# Changing a minibinder against a DUF4440 domain, step by step

The target is a DUF4440 domain-containing protein from Pseudomonadota.

Target sequence: MKVTDPKNLNKHFNELFRADDLDGMMALYESSAVLCLASGHVLNGSEQIREQMKTLLALRGELTSEHLSCVQRDDLAMLHAKWQFKGSDSAGNAIDIGGYSSKLAKKGEDGAWRYVMDLPVAFRP

Starting binder sequence: MSEKVKELVKLIPEVAQLYKDLKEYIEKKDNGESTDDMDPKVIIDVPPLTKEEQDEKKYTAELNLAKLHRLLYEQMEKDEEEEAKQ

Backbone model:
């Protein structure tokens, strides 16, 4: 899927997540992308990000997001959303967590927008 | 590895500009002003917000930018220290 409007990146990501499509999800990231976790840890590059996404998919949960803003200037866009994840751990305990996301995306030479960085966030961006 | 982080550090001024654009947009909407004289290169899509939500979003933009700046520069320093040991 080639995303031509940066506002649609999170929607496509969530559709691919629901479809258990790890390769599709990773195709929405630049290979040199960086994911800044809420803990302060930095995942650097597609290999580390892929391992994180694989772990999240293994929970077999439902991921949704609510659009809060998209600000675009030239080939760079910043996306803010409120997300929710509902699922169960391996012991059957309910997982019901939510938060906010801030993501930086860039338009490549092929005209497709891809995530470049998951930015650290305060509470409501 | 440090080269990738250095490249992302170069984006901090651009991210700062995007936060500034968002803040300007929200302030104009909050004041009932037109956004037509904002830089035409800027495209903003923000759902209608309550006054409380507007104030919160302006405040948290500054916190998010400061957090990004600190995190990326700290990572860059760690990478440089590791390179110096090699």

All structures and outcomes here come from computer prediction, and none has been confirmed by experiment.

## Design 1: N64L and K67Y

With N64L and K67Y in the binder's second helix, the interface is predicted to become stronger. Asn64 hydrogen-bonds to the backbone of target Ala122, whereas leucine settles against target Ser102, Lys103, Leu104 and Met117. Lys67 rests on target Pro120, while tyrosine reaches Cys36 and Leu119 and hydrogen-bonds to the backbone of Leu37.

Less polar side chains plausibly suit this greasy surface, though the pair cannot tell us which change matters. This design becomes the parent, the best so far and the basis for the next comparison.

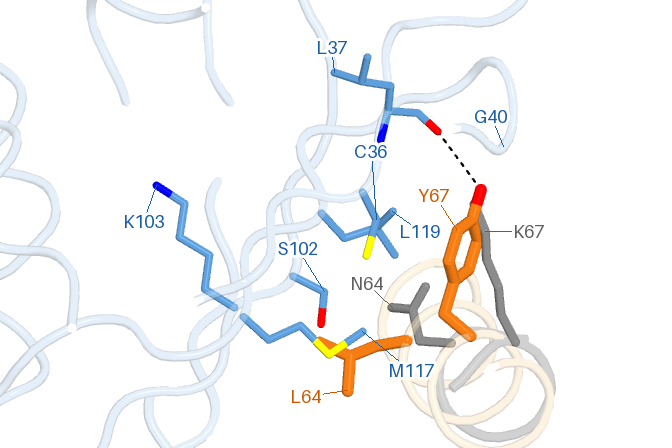
N64L and K67Y near target Cys36, Leu37, Ser102, Met117 and Leu119, with the old binder overlaid on the new pose, old side chains in gray, new ones in orange and target residues in blue. In every panel, a dashed line is a polar contact in that particular model; only those that persist from model to model count as bonds in the text.

## Design 2: L22Y and A61E

If the binder takes on L22Y and A61E, the complex is expected to form less readily, so the parent stays. Position 22, in the first helix, still touches target Val71, and position 61, in the second, still touches target His80. Both side chains grow without finding new partners. Crowding or a poorly accommodated charge could be responsible, but the two changes cannot be separated.

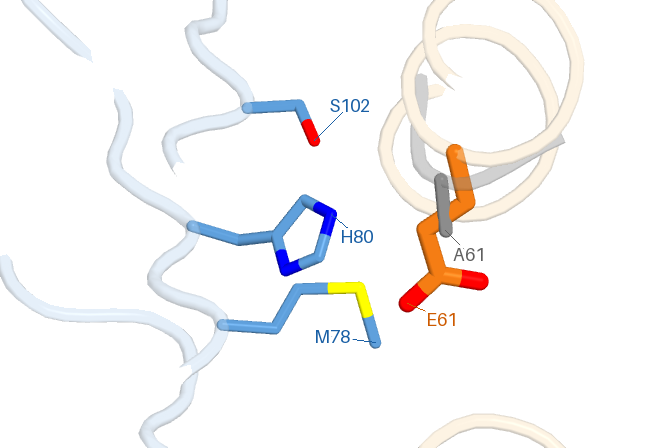
A61E beside target Met78, His80 and Ser102.

## Design 3: L18I

The predicted effect of L18I is that binding gets neither stronger nor weaker, and the change is not kept. Leu18, in the binder's first helix, spreads across target Val71, Gln72, Arg73, Leu76, Ala77 and Met78. Isoleucine lets go of Gln72 and Ala77 but holds the rest, so covering the hydrophobic side chains may matter more than the exact branching.

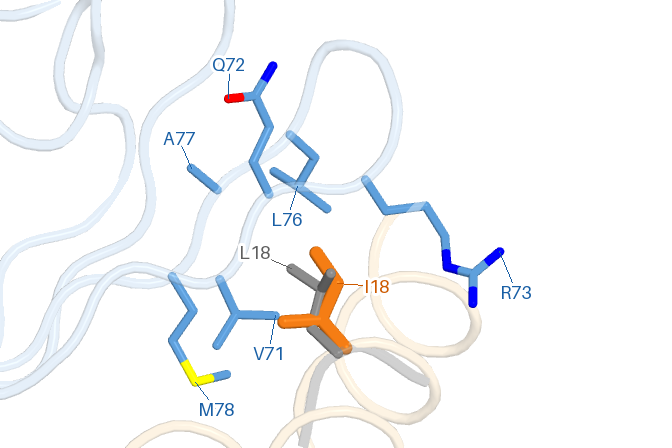
L18I against target Val71, Arg73, Leu76 and Met78.

## Design 4: Y19F and E53A

Compared with the parent, Y19F and E53A together give looser predicted binding, and both are dropped. Tyr19 in the binder's first helix leans on target Met78, which phenylalanine only grazes. In the second helix, alanine removes a potential repulsion between Glu53 and target Glu66, but gives up most of the contact with target Leu68. Lost packing at either site may outweigh the electrostatic relief.

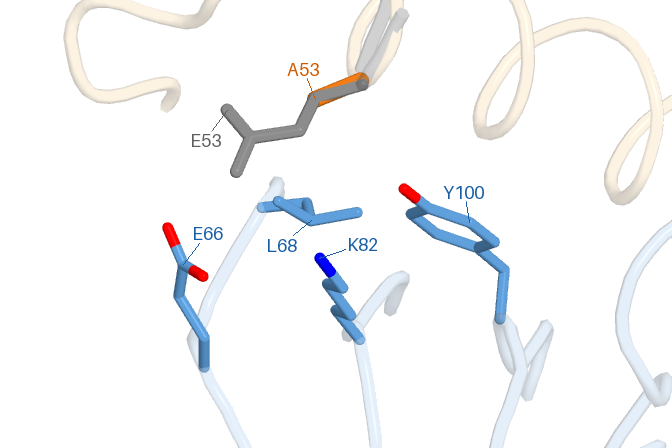
E53A near target Glu66, Leu68 and Tyr100.

## Design 5: V15M

If V15M is made, binding is expected to be compromised, so the parent keeps valine. Both side chains reach from the binder's first helix to target Leu104. Elsewhere, some contacts with target Arg73 and Leu68 slip while others form along the second helix. The longer methionine may nudge the binder out of place, though the contacts give no clear cause.

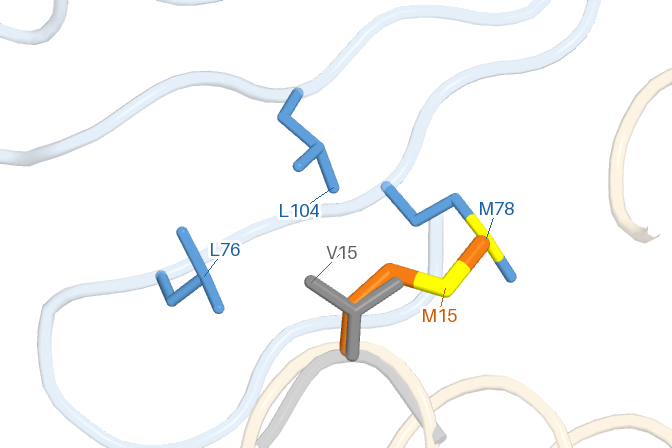
V15M among target Leu76, Met78 and Leu104.

## Design 6: L64K

With the L64K variant, interaction with the target is predicted to be strongly disfavoured, and leucine stays. Lysine keeps target Ser102 but leaves Lys103, Leu104 and Met117 for Leu119, Pro120 and Val121, hydrogen-bonding to the backbone of Leu119. That bond is apparently poor compensation for abandoning the leucine's hydrophobic partners and bringing a charge onto a nonpolar surface.

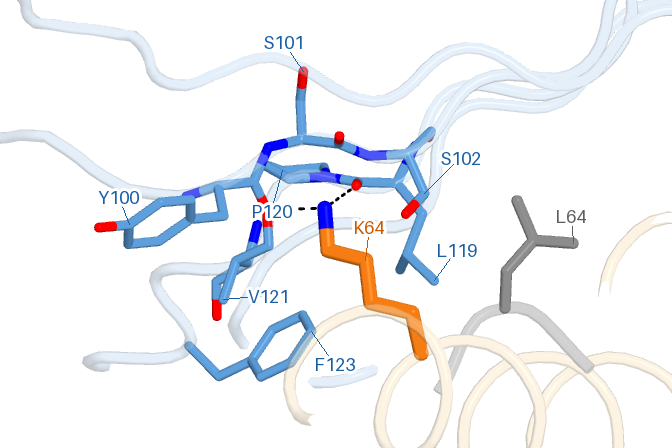
L64K near target Ser102, Leu119, Pro120 and Val121.

## Design 7: K57V

Under K57V, the modelled interface becomes stronger, making this the new parent. Lysine and valine at this spot in the binder's second helix both contact target Leu68 and His80, so new partners do not explain the gain. One reading is that a compact hydrophobic group covers the same surface without having to accommodate lysine's charge and flexibility.

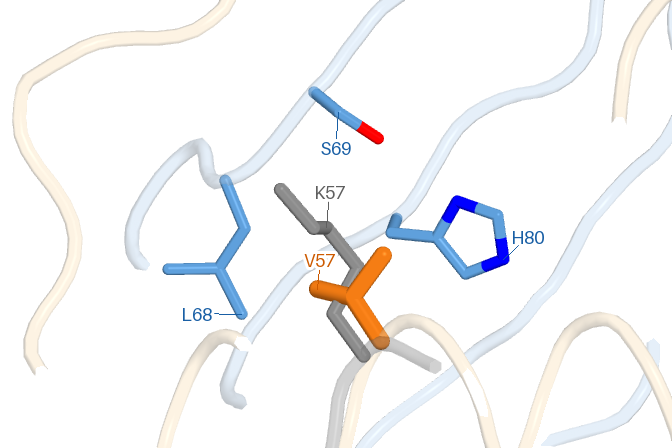
K57V beside target Leu68, Ser69 and His80.

## Design 8: V42A and Y67D

If the binder undergoes V42A and Y67D, the complex is predicted to form about as readily, and the parent stands. In a binder loop, shortening Val42 leaves only a faint touch on target Arg73. Aspartate at 67 keeps target Cys36 but loses the tyrosine's contacts with target Val42, Met117 and Leu119, along with its hydrogen bond to Leu37. Unless the changes offset each other, these contacts seem dispensable.

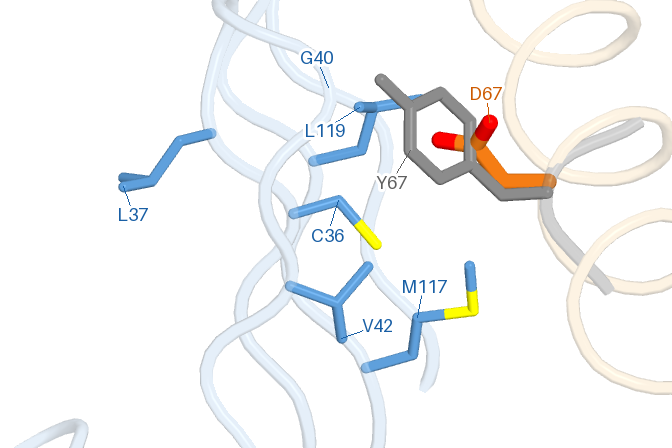
Y67D near target Cys36, Leu37, Val42, Met117 and Leu119.

## Design 9: L11F

The expected effect of L11F is little change in binding, so leucine is retained. Leu11, in the binder's first helix, lies against target Lys106, and phenylalanine adds a contact with Leu76. There appears to be room for a ring here, but no reward for supplying one.

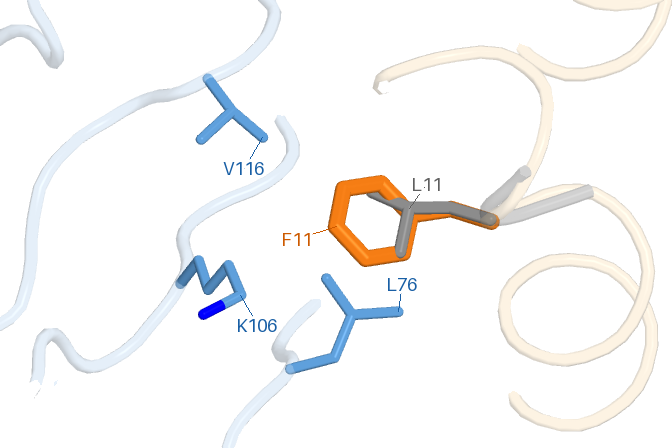
L11F near target Leu76, Lys106 and Val116.

## Design 10: I44V

Set against the parent, I44V produces equivalent predicted binding and is not adopted. Position 44 sits in the short binder strand that pairs with the target's backbone. Valine touches target Val71 just as isoleucine does, and both are beta-branched residues comfortable in strands, which may explain the easy swap.

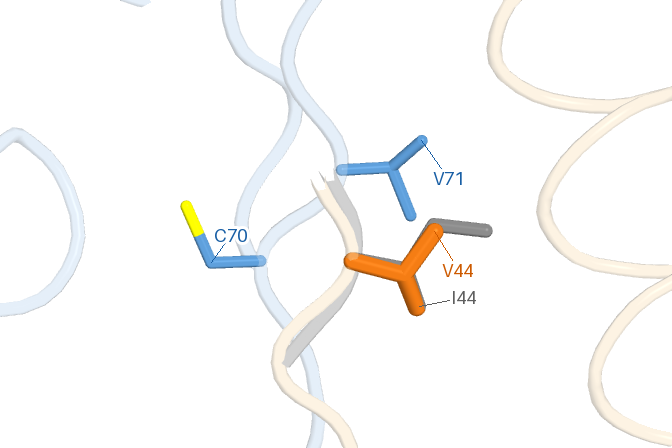
I44V beside target Cys70 and Val71.

## Design 11: I44W

If I44W is made, predicted binding is largely untouched, so isoleucine stays. The much larger tryptophan still meets only target Val71. Elsewhere, binder Lys4 and Leu8 lose their hold on the target, while Leu11 and Glu52 pick up contacts. With valine, isoleucine and tryptophan faring alike, side-chain size seems unimportant here.

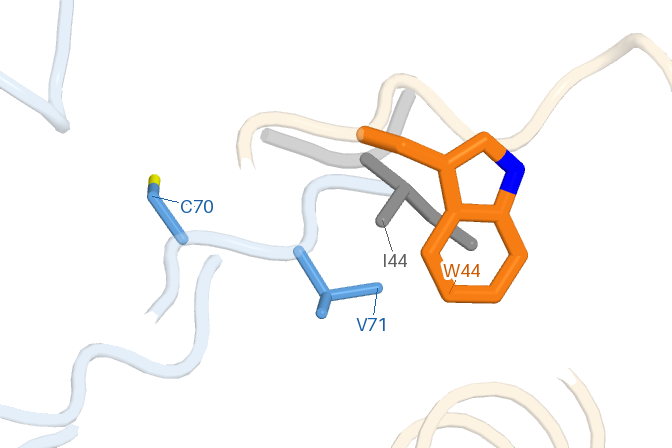
I44W beside target Cys70 and Val71.

## Design 12: T60N

With the T60N variant, the predicted interaction is essentially unaffected, and the parent carries on. Thr60, in the binder's second helix, contacts target Tyr100 and Val121, and asparagine keeps only Tyr100. The backbone of neighbouring binder Ala61 gains a hydrogen bond to target His80. Trading one polar side chain for another of similar size seems to come out even.

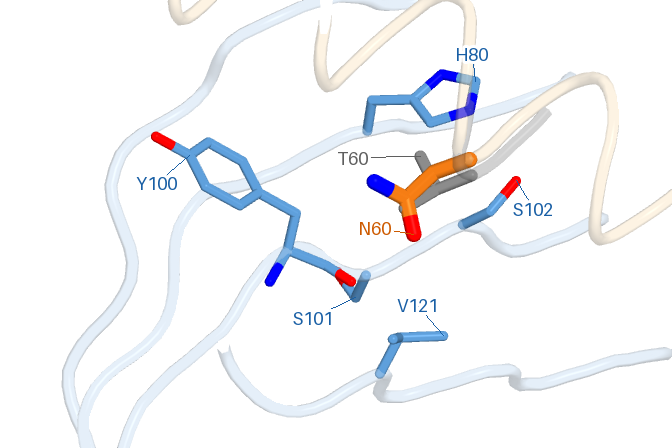
T60N among target His80, Tyr100, Ser102 and Val121.

## Design 13: D21P

Under D21P, the computed interface is neither stronger nor weaker, and the change is set aside. Asp21 in the binder's first helix forms a salt bridge with target Arg73, whereas proline makes no lasting contact. Binder Gln17 also loses Arg73. The salt bridge may simply contribute little, although proline's tendency to disrupt helices remains a reason for caution.

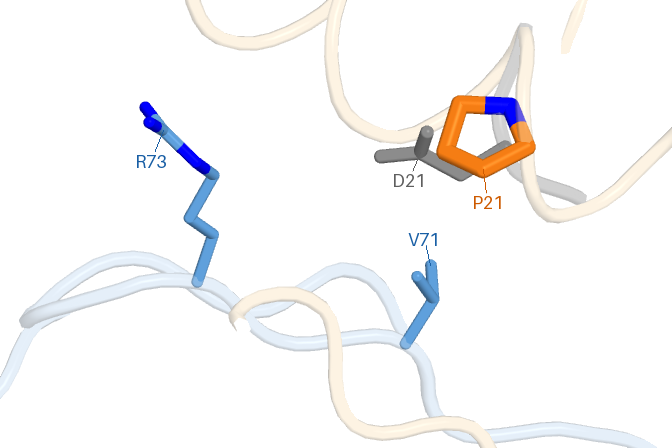
D21P near target Val71 and Arg73.

## Design 14: Y67A

If the binder undergoes Y67A, its complex is expected to form as readily as before, so tyrosine remains. Alanine only brushes target Cys36 and Met117, giving up the ring's broad packing and the hydrogen bond to target Leu37. This isolates the tyrosine and suggests it is not essential. The gain in design 1 may therefore owe more to Leu64, or to removing Lys67.

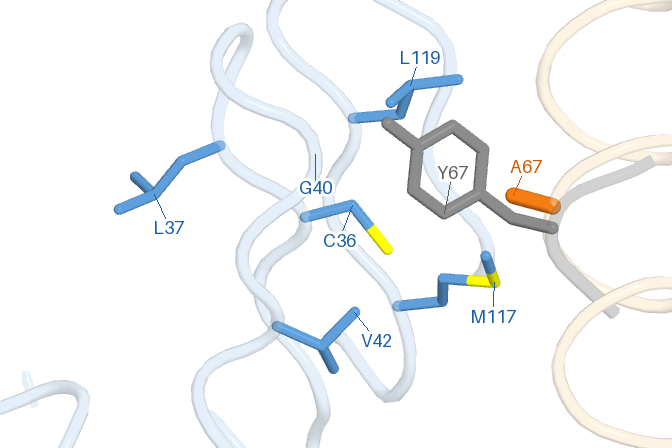
Y67A near target Cys36, Leu37, Met117 and Leu119.

## Design 15: T60A

The predicted effect of T60A is that binding gets stronger, and this design becomes the parent. Alanine gives up threonine's contacts with target Tyr100 and Val121, but its backbone hydrogen-bonds to target Ser102. Binder Ala61 bonds to target His80, Leu64 reaches target Met78 and Leu11 reaches target Leu76, while binder Lys4 and Leu8 lose contacts.

The small, helix-friendly side chain may let the second helix sit closer. The His80 bond also appears with T60N, so it is unlikely to explain the gain alone.

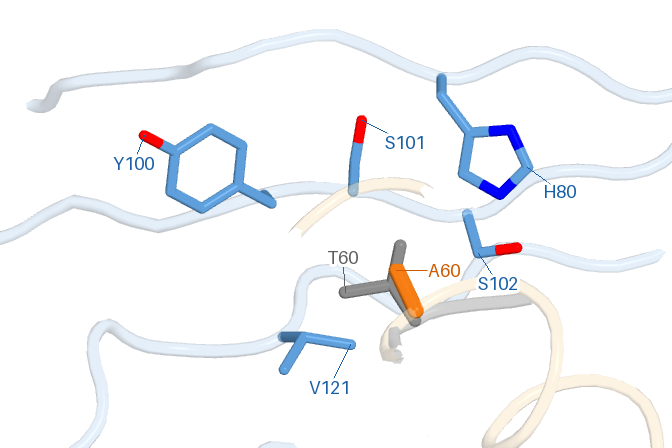
T60A among target His80, Tyr100, Ser102 and Val121.

## Design 16: E52V

Relative to the parent, E52V gives equivalent modelled binding and is not carried forward. Glutamate and valine at this position in the binder's second helix both merely skim target Tyr100. A hydrophobic replacement presumably has little to offer when there is so little surface to cover.

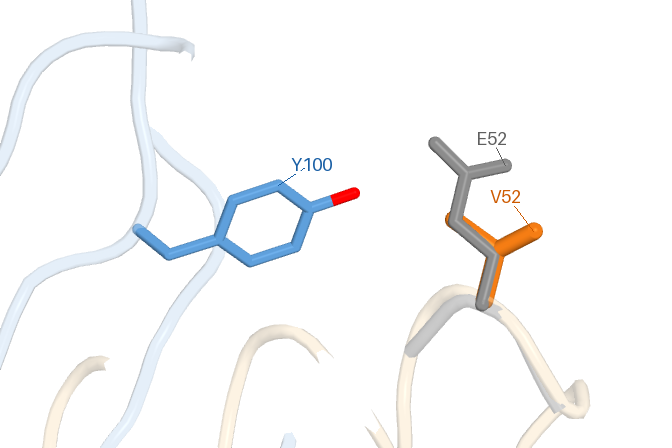
E52V near target Tyr100.

## Design 17: A60D and L64V

If A60D and L64V are made, binding is expected to suffer, so the parent is unchanged. Aspartate at 60 loses the backbone hydrogen bond to target Ser102 and makes only glancing contacts. Valine at 64 keeps target Met78 and Leu104 but no longer reaches Ser102, Met117 or Leu119. A charge in a tight spot and an underfilled hydrophobic site are both plausible causes, and neither is isolated.

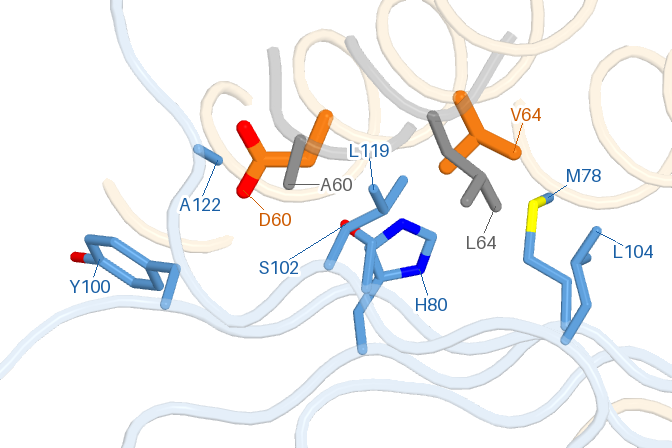
A60D and L64V near target Met78, His80, Ser102, Leu104 and Leu119.

## Design 18: L49R

With the L49R variant, interaction with the target is computed to be much less favourable, and leucine is kept. Leu49, in the loop before the binder's second helix, rests on target Leu68. Arginine maintains that contact and adds a salt bridge to target Glu66.

However, binder Pro47 loses target Leu68, and binder Asp45 loses its salt bridge to target Lys7. Arginine may disturb the loop and adjoining strand, costing more than its new charge pair returns.

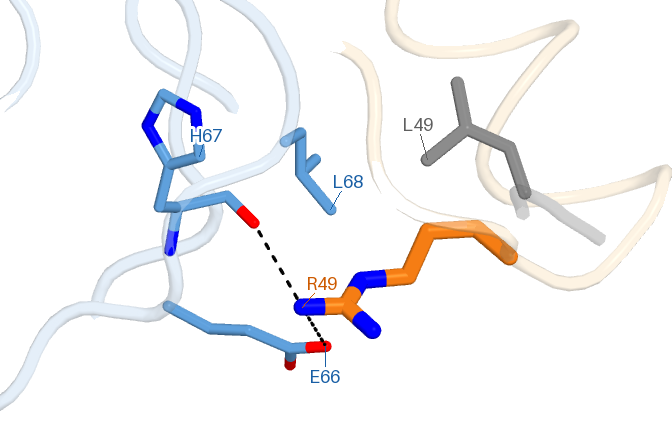
L49R beside target Glu66, His67 and Leu68.

## Design 19: L64Y

Under L64Y, the interface is predicted to become far weaker, and the change is discarded. Tyrosine retains most of leucine's partners, trades target Met78 for Lys103 and hydrogen-bonds to the backbone of Met117. Around it, binder Ala61 loses target Met78 and His80, and binder Leu68 loses target Leu104. The bulky ring may prop the helix away from the surface, undoing its neighbours' packing.

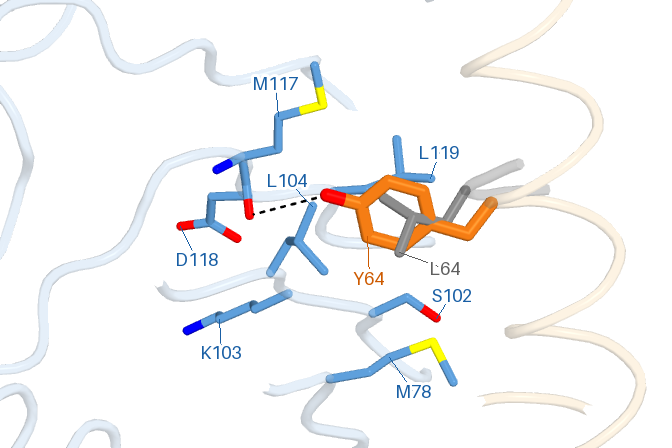
L64Y among target Met78, Ser102, Leu104, Met117 and Leu119.

## The final binder

The best overall is design 15, carrying K57V, T60A, N64L and K67Y, all in the second helix. Its predicted binding is far better than that of the starting binder, and its interface is modelled with confidence.

Final binder sequence: MSEKVKELVKLIPEVAQLYKDLKEYIEKKDNGESTDDMDPKVIIDVPPLTKEEQDEVKYAAELLLAYLHRLLYEQMEKDEEEEAKQ

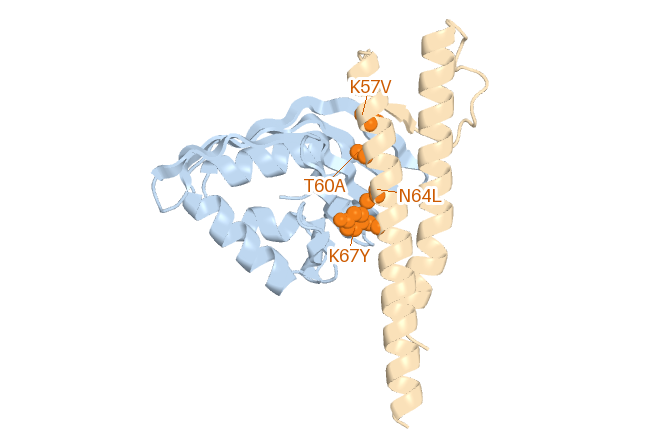
The final complex, with the target in pale blue, the binder in pale orange and side chains that differ from the start as orange spheres.

## What this target wants from a binder

The predictions favor a second helix that lies snugly on the target's strands. Binder position 64 is the most sensitive of those explored in that helix, and leucine suits its site among target Met78, Leu104, Met117 and Leu119. Lysine and tyrosine are heavily penalized there, and valine appears only in a pair predicted to bind less well. Nearby, the preference is for alanine at 60, facing target Ser102, and valine at 57, against target Leu68 and His80.

Outside that helix, the modelled interface rests on a binder strand whose Ile43 and Asp45 pair with the backbone of target Gln72 and Cys70, and on hydrophobic residues in the first helix. The predictions favor keeping Leu49 on target Leu68, valine over methionine at 15, and either leucine or isoleucine at 18. Binder positions 11, 21, 44, 52 and 67 tolerate the replacements tried.

The things to avoid, on these predictions, are extra bulk in close-fitting sites and charges in place of the leucines at 49 and 64. L64K, L64Y and L49R each gain a hydrogen bond or salt bridge, yet each is predicted to bind far worse, so a new polar contact is best judged alongside the packing it displaces.